The target is a DUF1993 domain-containing protein from Sordariales.

Target sequence: MTTPVNAYDIGIATPLRGLLSLQNILAKAAAHPSAATLAMAKLHGCEDMKPFAFHVQSCVSIARGTPDRLVPATQPVETEQAGVDLDEENVTLEKLGVLVQGVVGLLQGVREGEMEGAEGKRVVLRYGGEHTFVWQGRGYILGYGLPNFMFHLCMAYSILRSQGVDVGKMDYIGPFMDGMTVQE

Starting minibinder, 92 residues: MSEELFRELESYVDRLKERVKKNIRKHNAEFSEKYLKQALQITFELAMRKELQEADSEEEKEEIREEYEELVDDYAEQMMEIQKELKEEMAS

The predicted pose of the binder on its target:
């Protein structure tokens, strides 16, 4: 008998694995000879896009946004996407790692039963100061939270790769594959 | 705050402390109290919101916010002391 995929699986458990992937990526960045410059590094040829630290902090903000909106005890009526506080003068890879660990702790504190019924819960999000988006919880997670989180995670990976950091696909996909059985 | 909740928060803080220690030992990192408070605020955010939901008055909500602010301050101070002790240890 199989258990259906639920809001906890896609909204909490999957981003949690993504944060563990991000920790692998950060560890590789910290070991690189140019580590001191990587927090503010940008993707080559895309200077109009945000630096590595912005993408890491976006992952943190988005990951905490799902329990903020869909765990019953913490759901506000209307929300804005939590702001990314990029302190360019003080951001370091080590400080980013501390923030990522904080949100790992937050997600680990979400009990699966607290997400019961979240798939049908109404989510209202104000975007850009003038637009209001309304979802059911399933639609919020699958149409906004998860794809947006993965975008920033992949951008963080890609920026480091473009800077010569020795990140590889297994650094990224490994935590998602936890529990996989290899047959020989 | 219930005893069960306090133990859960302690376990999350312990993991944060281990990350801080690792960065100090391996990379000679230096953390500001501001950044440690930010990480702790994120860690406690869900727990605090759960307690605020159960509050019956704005007065009670303010007491809850003050409790968590004190808890954040306490743990941030502990982490700053850990950093100080580790830095001294590494210098000897």

Every structure and every change in binding described here is a computed prediction, not a measurement.

## Mutant 1: A29G

Q: With the mutation A29G, would you expect a stronger or weaker binder?

A: Weaker, by the prediction. A29 sits in the loop between the binder's first and second helices, resting against the target's E94. With glycine there, the binder cannot be placed reliably on the target. Glycine removes a methyl group and frees the backbone, so the cost may come from lost contact, a looser loop or both. The starting design remains the current lead.

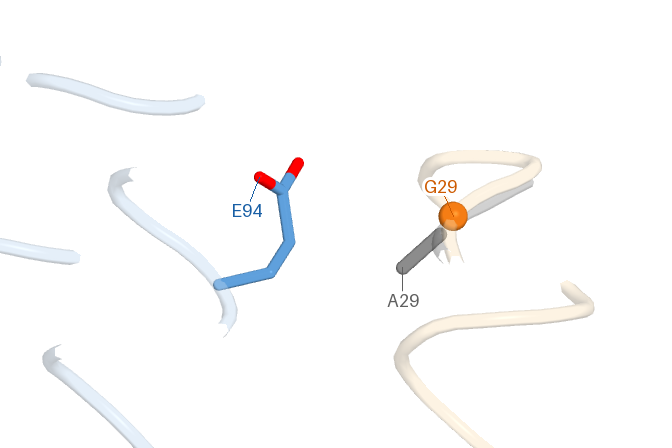
A29G overlaid on the earlier design's pose beside target E94, with the old side chain in gray, the new residue in orange and the target in blue. Each close-up shows one of several predicted models, with close polar atoms joined by dashes; only those that persist from model to model count as bonds in the text.

## Mutant 2: K50E

Q: Is the predicted effect of K50E on affinity positive, negative or null?

A: Negative, and strongly so. K50, on the binder's second helix, forms a salt bridge with the target's E114. Glutamate reverses the charge, which probably turns that attraction into repulsion, though the mutant's position is too uncertain to show this directly. The lysine stays.

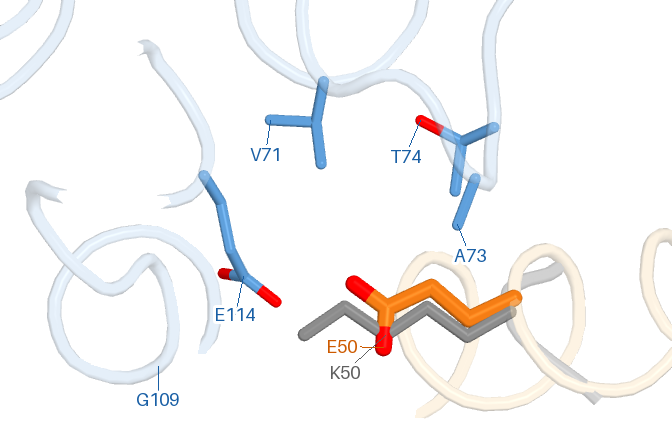
K50E overlaid on the earlier design's pose, with target residues including V71, G109 and E114.

## Mutant 3: F31K

Q: True or false: the F31K mutant is predicted to bind less tightly than the current lead.

A: True, it is predicted to bind far less tightly. From the binder's loop, F31 lies against the target's E94, K95 and V98. An aromatic ring suits both the valine and the carbon stems of the charged residues. The mutant has no dependable bound arrangement, plausibly because lysine gives up that broad nonpolar face and brings a positive charge near target K95. The mutation is dropped.

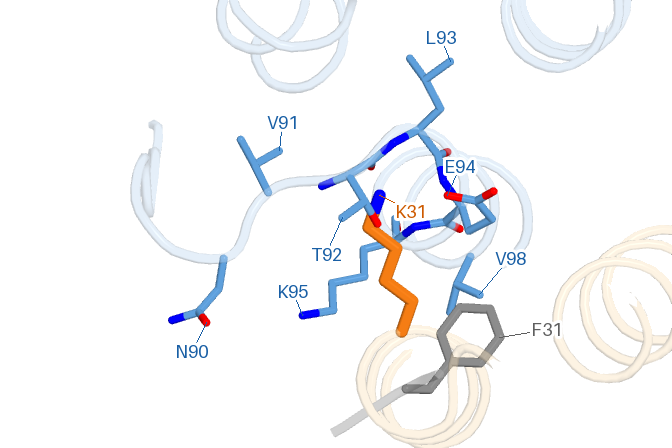
F31K overlaid on the earlier design's pose, with target residues including E94, K95 and V98.

## Mutant 4: H27Q

Q: What's H27Q likely to do to binding?

A: Likely diminish it, with a large predicted loss. H27, on the binder's first helix, touches the target's A30 and E94. The glutamine mutant cannot be positioned with any certainty, and the old contacts alone do not explain so steep a fall. The current lead is unchanged.

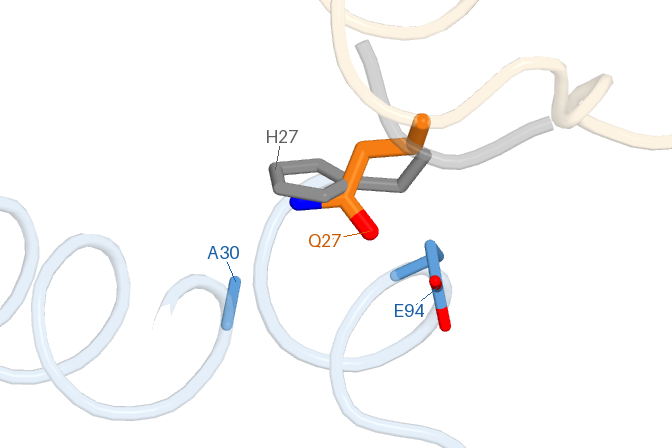
H27Q with the target's A30 and E94.

## Mutant 5: L46H

Q: Is L46H expected to be deleterious to binding?

A: No, it is predicted to be advantageous. On the binder's second helix, L46 meets the target's V71 and V110. Histidine keeps those contacts, reaches target L106 and forms a hydrogen bond with target E114. It seems to suit a hydrophobic patch with a charged rim, offering a flat ring to the patch and a nitrogen to the rim.

Elsewhere, binder Y12 gains a hydrogen bond to the backbone of target Q108, while binder Y35 and I42 pick up target L99 and G102, respectively. The L46H mutant becomes the current lead.

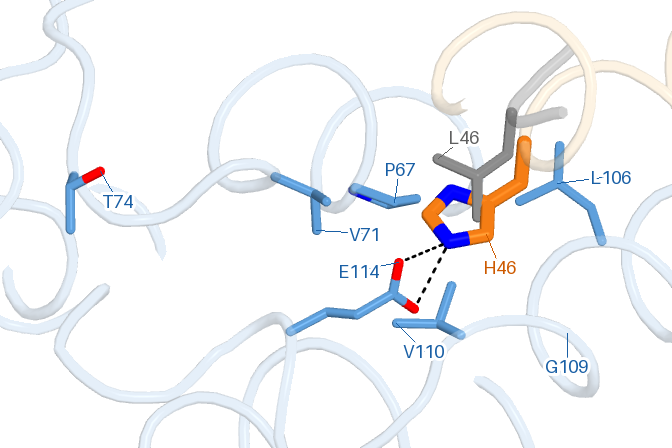
L46H among target residues including V71, L106, V110 and E114.

## Mutant 6: I42Q

Q: Does I42Q strengthen the binder's predicted hold on the target?

A: No, predicted binding gets weaker. I42, on the binder's second helix, nestles against the target's R64, G102 and V103. Glutamine keeps G102 and makes a hydrogen bond to the backbone of target L99, but lets go of R64 and V103. Binder Y12 also loses target G105, and binder L16 loses target V98. The new bond apparently cannot repay the lost packing, so isoleucine stays.

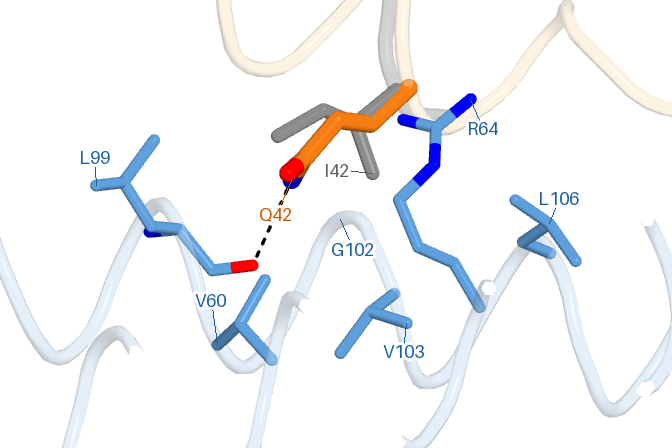
I42Q with target residues including R64, L99, G102 and V103.

## Mutant 7: N23R

Q: If N23R were made, would you expect a stronger or weaker binder?

A: Much weaker, according to the prediction. N23, on the binder's first helix, lies against the target's E94. Arginine might look like a natural partner for that glutamate, yet no convincing complex emerges. One possibility is that the long side chain does not fit a space that suits compact asparagine. N23 is retained.

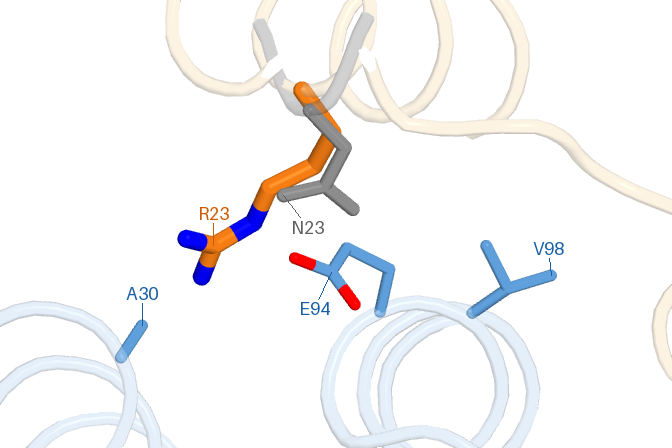
N23R with the target's A30, E94 and V98.

## Mutant 8: I42M

Q: Is the computed effect of I42M on affinity positive, negative or null?

A: Negative, by a wide margin. Where the binder's isoleucine fits against target R64, G102 and V103, methionine leaves the binding arrangement unresolved. Both are hydrophobic and similar in size, so shape may be what matters. Like glutamine, methionine is longer and more flexible than isoleucine, which branches close to the backbone. The current lead stands.

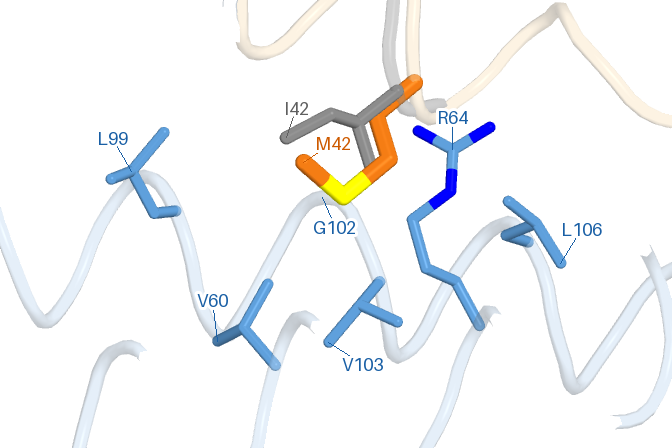
I42M with target residues including V60, R64, G102 and V103.

## Mutant 9: I42W

Q: True or false: the I42W mutant is expected to bind less tightly than the current lead.

A: True, its modelled binding is far weaker, and its contacts cannot be assigned reliably. Binder I42 lies against target G102, where the absence of a side chain lets a neighboring helix come close. Tryptophan is probably too bulky for that spot. Isoleucine stays, having outranked polar, flexible and large replacements.

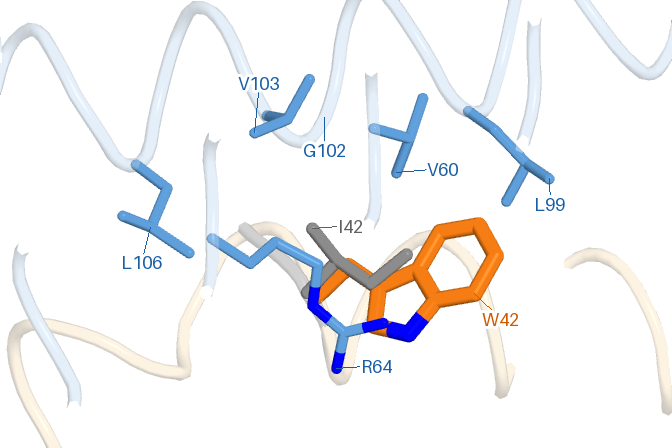
I42W overlaid on the earlier design's pose, with target residues including R64, G102, V103 and L106.

## Mutant 10: R19L

Q: What's R19L likely to do to binding?

A: Likely enhance it, with a large predicted gain. R19, on the binder's first helix, stretches across the target's G97, V98 and Q101 without forming a salt bridge. Leucine keeps V98 and Q101 and gives up G97. Farther away, binder R49 gains a hydrogen bond to the backbone of target D68.

A reasonable reading is that this site rewards nonpolar contact, which leucine supplies without the cost of partly burying an unpaired charge. The current lead is now R19L/L46H.

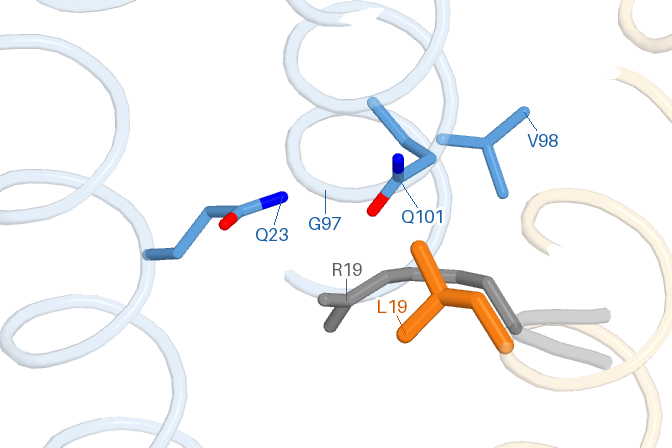
R19L with the target's Q23, G97, V98 and Q101.

## Mutant 11: H46Q

Q: Is H46Q predicted to be deleterious to binding?

A: Yes, severely so in the prediction. The binder's H46 combines packing against target V71, L106 and V110 with a hydrogen bond to target E114. Glutamine can also donate a hydrogen bond, but this mutant yields no trustworthy complex. Since leucine is workable here too, polarity alone seems insufficient without a side chain that covers the hydrophobic patch. Histidine is kept.

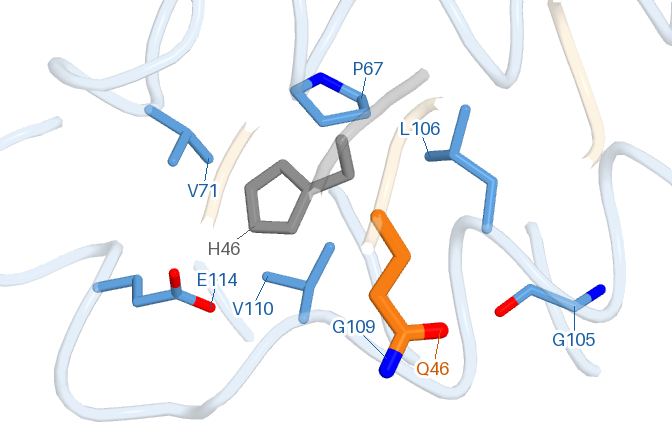
H46Q among target residues including V71, L106, V110 and E114.

## Mutant 12: Y35D

Q: Does Y35D strengthen the binder's modelled grip on the target?

A: Yes, it strengthens predicted binding. Y35, on the binder's second helix, leans on the target's K95 and L99. Aspartate loses L99 but stays against K95 and forms a salt bridge with it. The charge pairing appears to outweigh the lost ring, even though binder R49 also loses its hydrogen bond to the backbone of target D68. The current lead becomes R19L/Y35D/L46H.

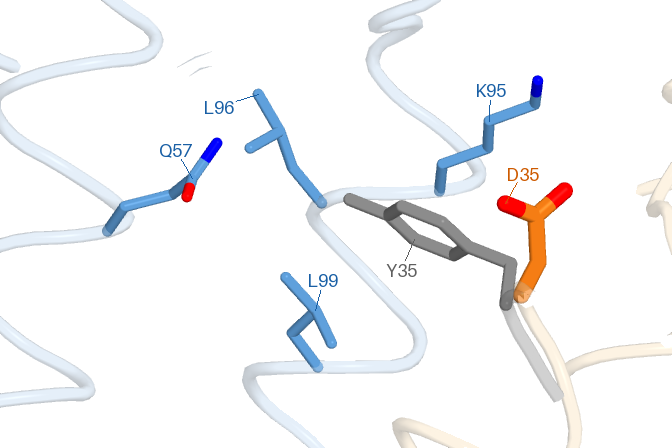
Y35D with the target's Q57, K95, L96 and L99.

## Mutant 13: R15I

Q: Would you expect R15I to give a stronger or weaker binder?

A: Neither; predicted binding is comparable to before. R15, on the binder's first helix, donates a hydrogen bond to the target's Q108. Isoleucine gives that up and settles against target Q101 instead. Swapping a polar interaction for packing seems to be an even trade here, and the mutation is not carried forward.

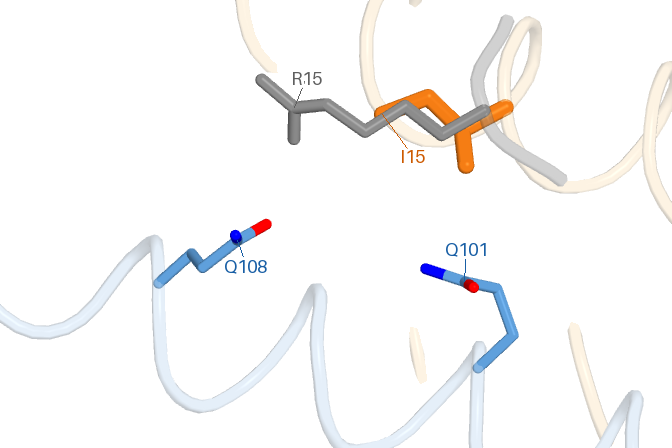
R15I with the target's Q101 and Q108.

## Mutant 14: H27E

Q: Is the predicted effect of H27E on affinity positive, negative or null?

A: Null, or close to it. In the current lead, binder H27 touches only the target's A30. Glutamate lies against target E94 instead, and the added contact may offset the closeness of like charges.

The contacts do not explain why glutamate is tolerated when glutamine fares so badly. H27Q is a mutation of the starting design, however, so the two are not directly comparable. H27 stays.

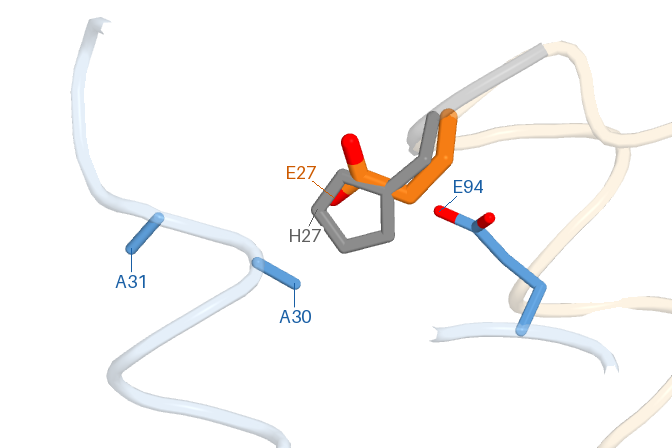
H27E with the target's A30, A31 and E94.

## Mutant 15: Y12L

Q: True or false: the Y12L mutant is predicted to bind less tightly than the current lead.

A: False; computed binding is roughly equal. Y12, on the binder's first helix, covers the target's G105, Q108 and G109 and forms hydrogen bonds to the backbone of Q108 and G109. Leucine keeps only the G105 contact. Tyrosine's extra interactions seem to add little, perhaps because water can satisfy the same polar groups. The current lead is unchanged.

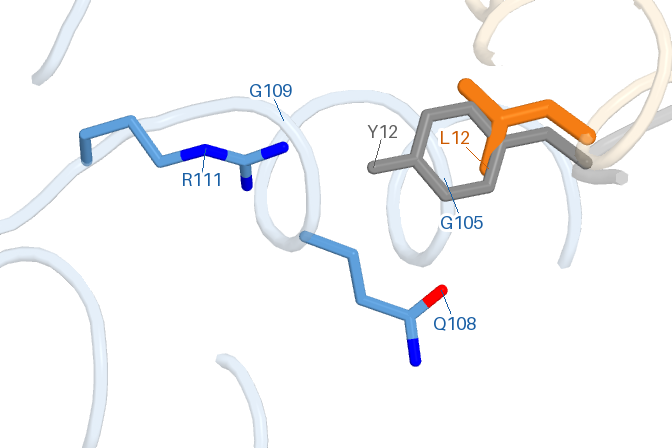
Y12L with the target's G105, Q108, G109 and R111.

## Mutant 16: Y12F

Q: What's Y12F likely to do to binding?

A: Likely nothing, as the prediction hardly moves. Phenylalanine preserves the ring's contacts with target G105, Q108 and G109, but lacks the hydroxyl that bonds to the target's backbone. This is a cleaner test of those hydrogen bonds than leucine offers, and it again suggests they are dispensable. The current lead keeps Y12.

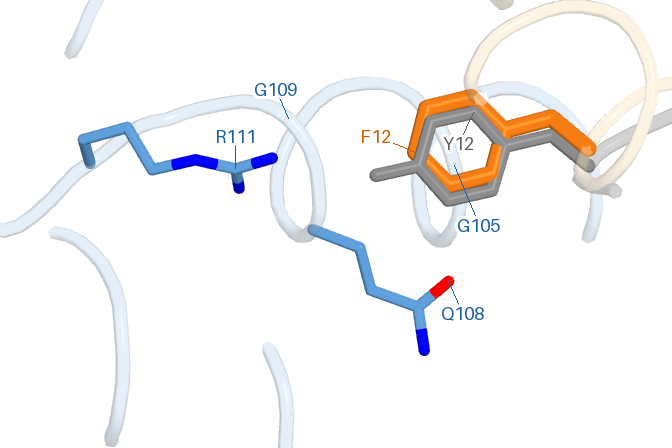
Y12F with the target's G105, Q108, G109 and R111.

## Mutant 17: E45P

Q: Is E45P expected to be deleterious to binding?

A: Yes, it is predicted to be deleterious. E45, on the binder's second helix, forms a salt bridge with target R64 and touches target L106. Proline makes no lasting contact with the target, and its ring tends to distort a helix.

Other contacts shift as well. Binder I42 gains target L106, and binder T43 meets target G105 and bonds to the backbone of G102. Meanwhile, binder Y12 loses its packing against target Q108 and G109 and its hydrogen bond to Q108. The missing salt bridge and a disturbed helix could both contribute, and the mutation is dropped.

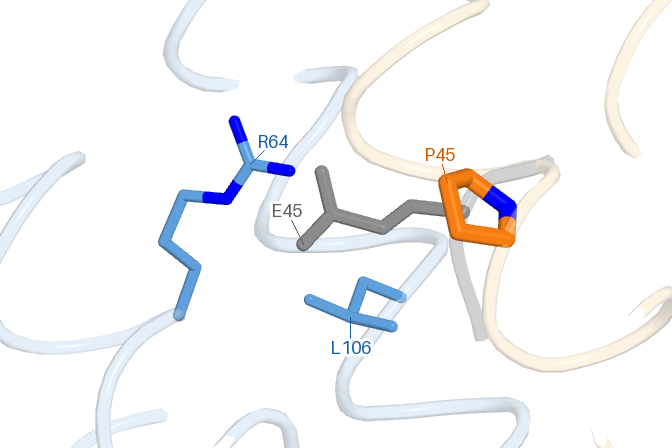
E45P with the target's R64 and L106.

## What this target wants

The best design overall is R19L/Y35D/L46H, which is predicted to bind far better than the starting design.

Final sequence: MSEELFRELESYVDRLKELVKKNIRKHNAEFSEKDLKQALQITFEHAMRKELQEADSEEEKEEIREEYEELVDDYAEQMMEIQKELKEEMAS

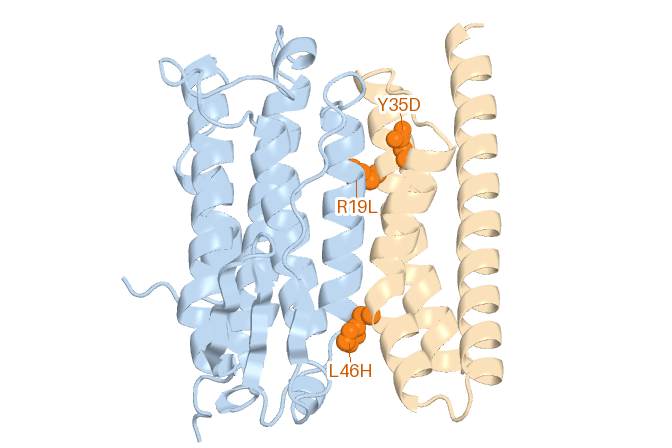
The whole final complex, with the target in pale blue, the binder in pale orange and the side chains changed by R19L/Y35D/L46H as orange spheres.

The predictions favor a binder that lays well-fitted nonpolar side chains along the target helix spanning E94 to G109. That means leucine at binder position 19 and phenylalanine at 31, both against target V98, and isoleucine at 42 against target G102 and V103. At binder position 46, histidine does best, probably because it covers a hydrophobic patch while bonding to target E114.

Around that core, the predictions favor complementary charges: binder D35 with target K95, binder E45 with target R64, and binder K50 with target E114. Near target E94, they favor keeping the binder's compact N23 and A29. Binder positions 12 and 15 tolerate the hydrophobic replacements tried, while the evidence at 27 is mixed.

The binder changes to avoid, on these predictions, are a positive charge at 19 or 31, a reversed charge at 50, arginine at 23, a longer or bulkier side chain at 42, and glutamine at 46. The backbone appears to matter too, since glycine in the loop at 29 and proline in the helix at 45 both weaken predicted binding.